Sequence edits to a minibinder for a PapB/FocB family regulator

The target is a PapB/FocB family fimbrial expression transcriptional regulator from Enterobacteriaceae.

Target sequence: MSLIPGKKCLRIFFEILIELSAIHSQKIINALRDYLVSGDTRKVSCERHGANISYFSIALGRLFRVSQLVSQLTPYYCEENFYP

Starting minibinder: SLSEEELRRELERMDREHLRDFRILSGFLYRTLSSLIRVVERQLARAGGARARRLRRRLRALQRIRRDFRAYVQAVERETERRIARYRQ

Modelled complex:
């Protein structure tokens, strides 16, 4: 069974969340992607890209908060029918 | 310089930490997909003709996406649990 479509869905979601979270450090973005999408550990992900582990943790928390807000916003966006 | 036992415990902690964070993100995505499906279902209940056909196609596509995503999440979870079980052996 191919898992490529499911992983692609997560990757797309991740990239949208990065954009919405206003995370600009490429080191942090690359470490977050390795961690959340590729399945590497925090240590490996941060060391590979020279990302500060404390800044990584702050960015991860921000990314989770934004993902929570996106999940909460979806019913309101669609219910209000922003495209008349 | 970690003993073998300390290294195994550290590896388990790291995998459990990753699994927790992975479940948080995948949980939000799953809920978002489920919300989109519910919206399309409500729209379809009120639609006819060409609009209903478009909505059915969208619904099937969203359901396929959610199914494939859940399968991926489950595969990641199973692999992580297998690794953790091996560390304990």

All structures and binding effects described here are computational predictions, with no experimental measurement behind them.

1. D21K alters helix 1 of the binder, where Asp21 forms a salt bridge with target Arg42, hydrogen-bonds to Tyr35 and rests against Tyr35 and Phe64. Predicted affinity decreases sharply, and no reliable complex emerges. Lysine probably turns the attraction to Arg42 into repulsion, and it cannot accept a hydrogen bond from Tyr35.

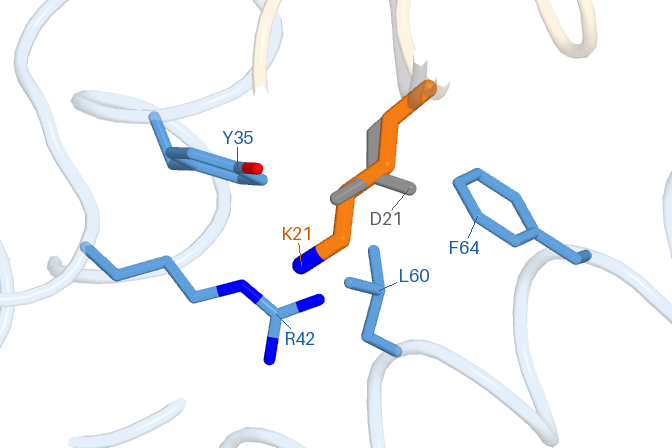
D21K overlaid on the earlier pose near target Tyr35, Arg42, Leu60 and Phe64, with the old side chain gray, the new one orange and target residues blue. The close-ups each come from a single predicted structure, whose polar contacts are dashed; the text goes by what most predictions agree on, which may be fewer bonds.

2. L25D replaces a helix 1 leucine that lies against target Leu10, Phe13 and Leu36. The edit is predicted to be severely damaging, leaving the binder's placement uncertain. A likely cause is the cost of stripping water from a carboxylate among nonpolar side chains.

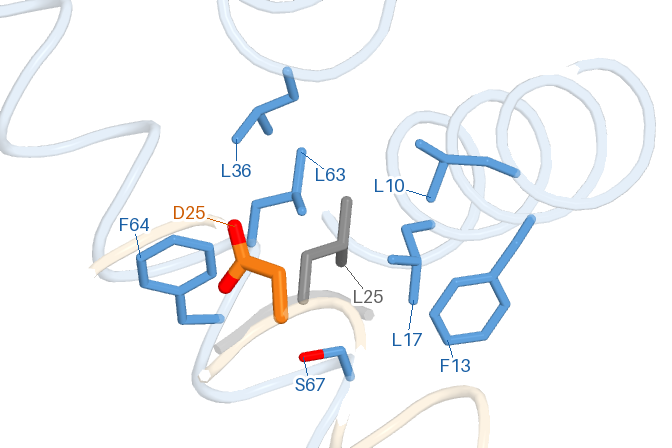
L25D overlaid on the earlier pose, with target residues including Leu10, Phe13 and Leu36.

3. Q43A shortens Gln43, a helix 1 residue with no persistent target contact. Predicted affinity increases, and this variant becomes the working design. Ala43 also lacks a stable contact, but Arg51 in binder helix 2 gains a salt bridge with target Glu79. The benefit may be indirect, arising from alanine's preference for helices or from room left for that charge pair.

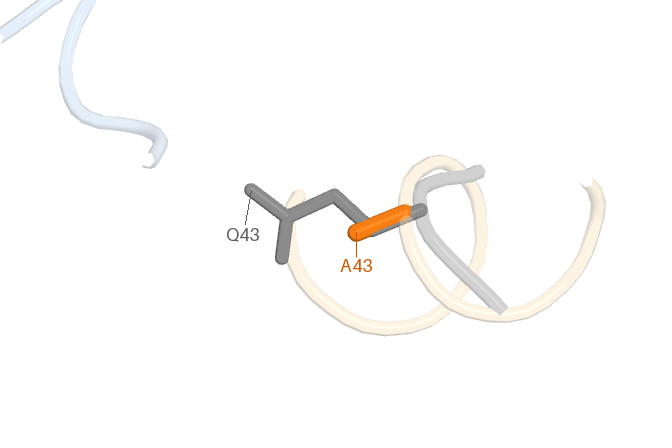
Q43A, with no target residue near enough to be shown.

4. Y72I acts on helix 2, where Tyr72 contacts target Leu3, Gly6 and Lys7 and hydrogen-bonds to the backbone of Val37. It is predicted to impair binding greatly, and the complex cannot be modelled with confidence. Isoleucine is hydrophobic but lacks the ring's reach and the hydroxyl, both of which may be needed here.

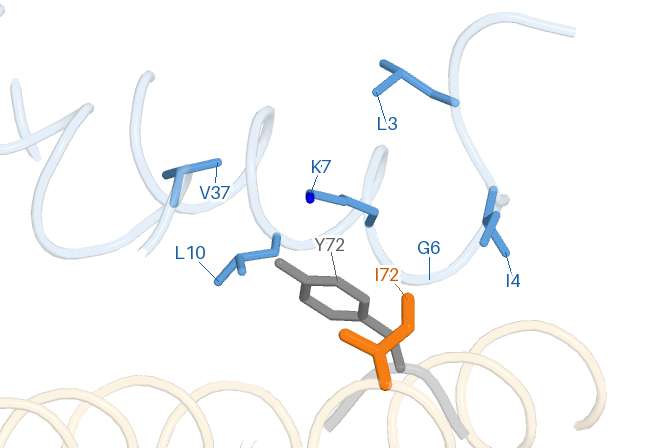
Y72I with target Leu3, Ile4, Gly6, Lys7, Leu10 and Val37.

5. S35H enlarges a helix 1 serine that touches target Thr74 and Pro75. The edit is predicted to be tolerated, with essentially no change, and the working design keeps serine. His35 meets the same two residues, which suggests that the site has room for a ring but offers it no new partner.

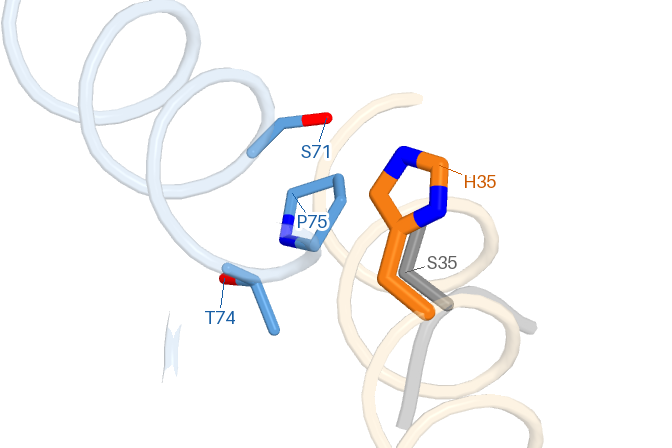
S35H beside target Ser71, Thr74 and Pro75.

6. L36V/R46Q/Y72G changes Leu36, which contacts target Thr74; Arg46, which forms a salt bridge with target Glu80; and Tyr72, which spans target Leu3, Gly6 and Lys7 and bonds to the Val37 backbone. Predicted affinity decreases steeply, and no dependable binding mode is found. Loss of the tyrosine could suffice, given Y72I, although the shorter valine and the neutral glutamine may contribute.

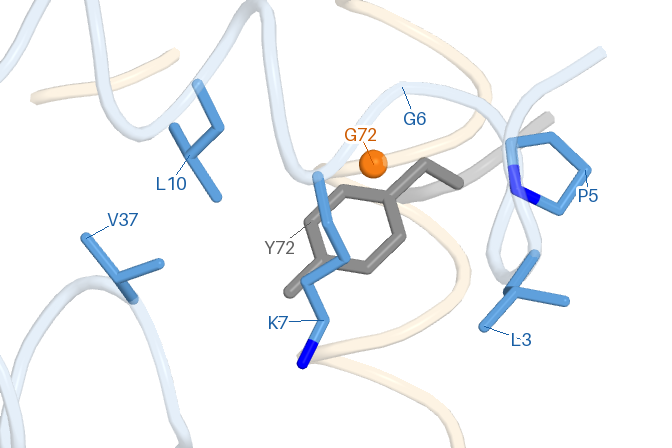
Y72G with target Leu3, Pro5, Gly6, Lys7, Leu10 and Val37.

7. L25R/D68E/A71I replaces Leu25, in the patch formed by target Leu10, Phe13 and Leu36, along with two helix 2 residues: Asp68, against target Pro5, and Ala71, which grazes Leu3. The combination is predicted to be highly damaging and gives no well-defined complex. A charge at position 25 is the likeliest cause, as with L25D, but the edits cannot be separated.

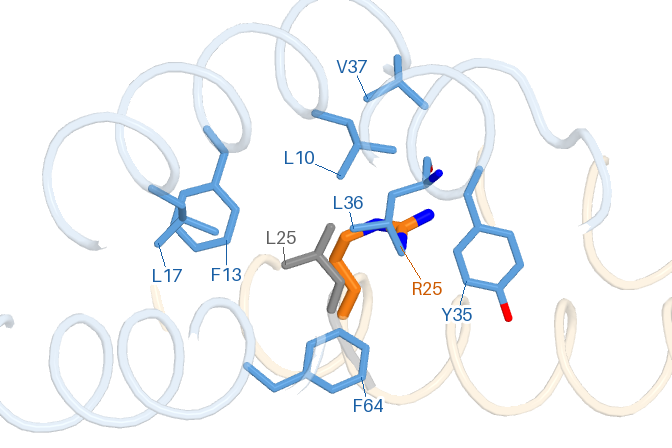
L25R overlaid on the earlier pose, with target residues including Leu10, Phe13 and Leu36.

8. F28R exchanges the helix 1 ring that lies on target Ser67 and Gln68 for a long, charged side chain. Binding is predicted to be much impaired. The binder shifts, Arg28 holds no lasting contact, binder Glu17 loses its packing and salt bridge with target Arg42, and binder His18 loses its hydrogen bond to the Tyr35 backbone. A compact ring at position 28 may therefore help seat the whole helix.

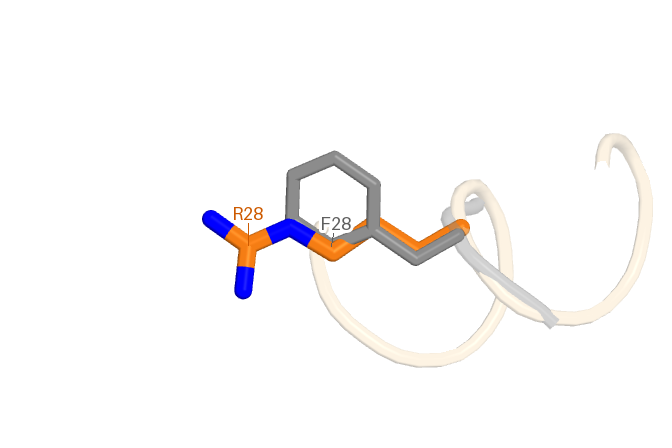
F28R with the earlier binder overlaid on the new pose and no target residue near enough to be shown.

9. I24T/L25Y/R51Q alters Ile24, which rests on target Phe64; Leu25, among target Leu10, Phe13 and Leu36; and Arg51, the partner of target Glu79. Predicted affinity decreases. Thr24 still touches Phe64, while Tyr25 keeps the leucine's contacts, adds Phe14, Leu17 and Phe64, and hydrogen-bonds to the Phe14 backbone. Gln51 loses the salt bridge. The wider contact evidently does not ensure a gain, and the lost charge pair, the more polar threonine or crowding by tyrosine could each be responsible.

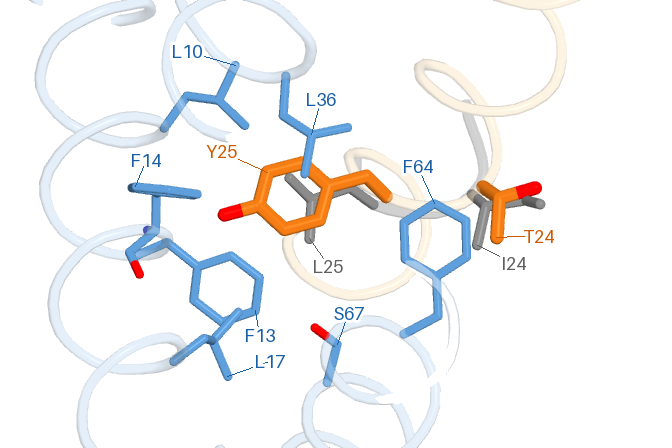
L25Y and I24T with target residues including Leu10, Phe13, Phe14 and Phe64.

10. F69W enlarges the helix 2 phenylalanine that contacts target Leu10. A large decrease in affinity is predicted. Trp69 still touches Leu10, but binder Phe22, Leu25 and Leu29 all lose contact with it, although Phe28 gains target Phe64. The bulkier indole appears to push its neighbours away from a shared hydrophobic anchor.

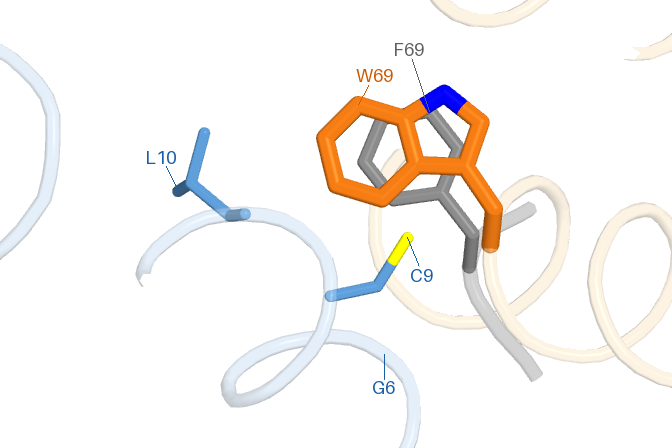
F69W beside target Gly6, Cys9 and Leu10.

11. F28H substitutes an imidazole for the phenyl ring lying on target Ser67 and Gln68. The edit is predicted to be advantageous and enters the working design. His28 preserves both contacts and adds hydrogen bonds to Ser67 and the Gln68 backbone. Unlike arginine, histidine retains a compact ring while supplying polar atoms, which probably suits this polar stretch of target helix.

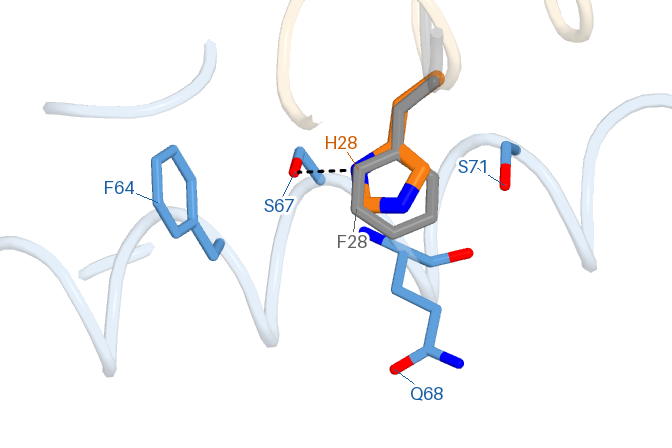
F28H with target Phe64, Ser67, Gln68 and Ser71.

12. L25A/L36Q/F69L changes three hydrophobic binder residues: Leu25, against target Leu10, Phe13 and Leu36; Leu36, against target Thr74; and Phe69, against target Gly6 and Leu10. The variant is predicted to impair binding severely, and its orientation on the target is unresolved. Smaller side chains at 25 and 69 plausibly leave gaps around Leu10, though the glutamine may share the blame.

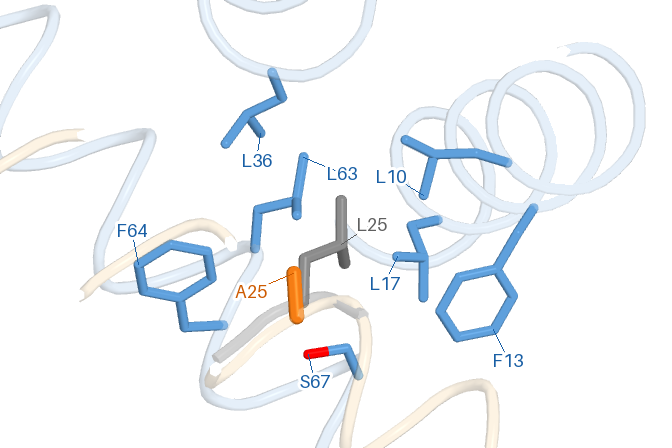
L25A overlaid on the earlier pose, with target residues including Leu10, Phe13 and Leu36.

13. D21L/R31Y/V39L replaces Asp21, the partner of target Tyr35 and Arg42; Arg31, which touches target Ser71; and Val39, which only brushes target Thr74, Pro75 and Tyr77 to Glu79. Predicted affinity decreases markedly, with no trustworthy model of the complex. Leucine can supply neither of the aspartate's polar bonds, so the result agrees with a need for the carboxylate, without excluding effects of the other edits.

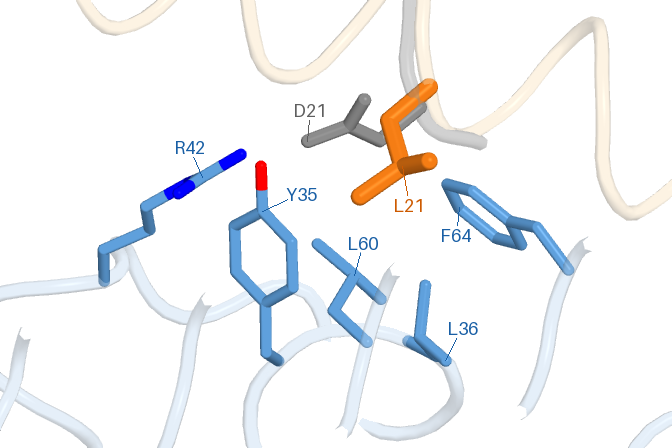
D21L overlaid on the earlier pose near target Tyr35, Leu36, Arg42, Leu60 and Phe64.

14. M14E/L29I/E81R alters Met14, which contacts target Thr41; Leu29, which contacts target Cys9, Leu10 and Phe13; and Glu81, a helix 2 residue without a stable target partner. Together the edits are predicted to improve binding, and all three are carried forward. Glu14 keeps the Thr41 contact, Ile29 touches only Phe13, and Arg81 remains unengaged. Binder Glu10 gains a salt bridge with target Lys43. Binder Thr32 and Leu33 now meet Phe13, while Leu25 loses Phe13 and Phe22 loses Leu10. Repacking around Phe13 or added negative charge near Arg42 and Lys43 may explain the gain, but no single edit can be credited.

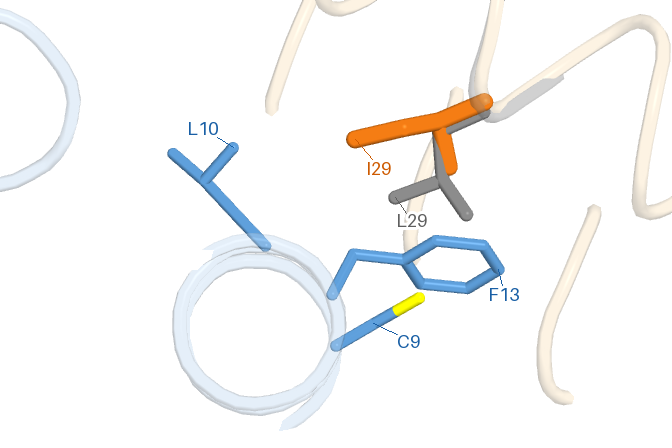
L29I beside target Cys9, Leu10 and Phe13.

15. T32L replaces the helix 1 threonine that contacts target Phe13 and Thr74. It is predicted to impair binding. Leu32 keeps both contacts and binder Arg42 gains a salt bridge with target Glu79, but binder Glu10 loses target Lys43 and binder Val39 loses Pro75. The larger side chain may nudge the helix, disturbing contacts on either side.

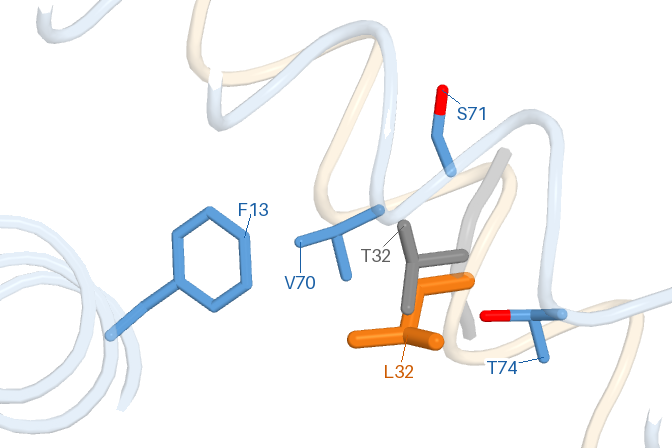
T32L with target Phe13, Val70, Ser71 and Thr74.

16. R31Q removes the charge from Arg31, which now only skims target Ser71. Predicted affinity is about unchanged, and the working design retains arginine. Gln31 makes the same marginal contact, suggesting that the charge contributes little here.

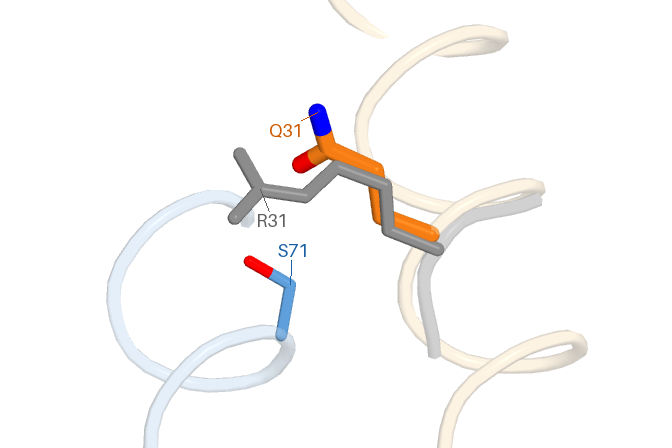
R31Q beside target Ser71.

The best design overall is variant 14, which carries M14E/F28H/L29I/Q43A/E81R. Its interface is modelled with confidence, and its predicted binding is far better than that of the starting minibinder.

Final sequence: SLSEEELRRELEREDREHLRDFRILSGHIYRTLSSLIRVVERALARAGGARARRLRRRLRALQRIRRDFRAYVQAVERETRRRIARYRQ

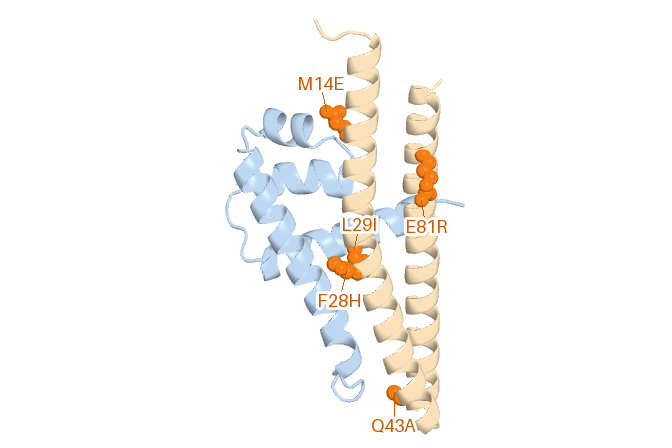
The final complex, with the target pale blue, the binder pale orange and side chains that differ from the start as orange spheres.

The predictions favor a binder that covers target Leu10, Phe13 and Leu36 with closely fitted hydrophobic side chains, here Leu25, Ile29, Leu33 and Phe69, with the smaller Thr32 alongside. They also favor specific polar partners around that patch: aspartate at 21 for target Tyr35 and Arg42, histidine at 28 for Ser67 and Gln68, and tyrosine at 72 over Gly6 and Lys7. Binder Glu10 and Glu17 complement target Lys43 and Arg42, and Arg51, which pairs with target Glu79 once position 43 is alanine, may add support. Positions 31 and 35 each tolerate the one substitution tested alone. The changes to avoid, by these predictions, are loss of the carboxylate at 21, charge at 25, arginine at 28, extra bulk at 32 or 69, and a smaller, nonaromatic residue at 72.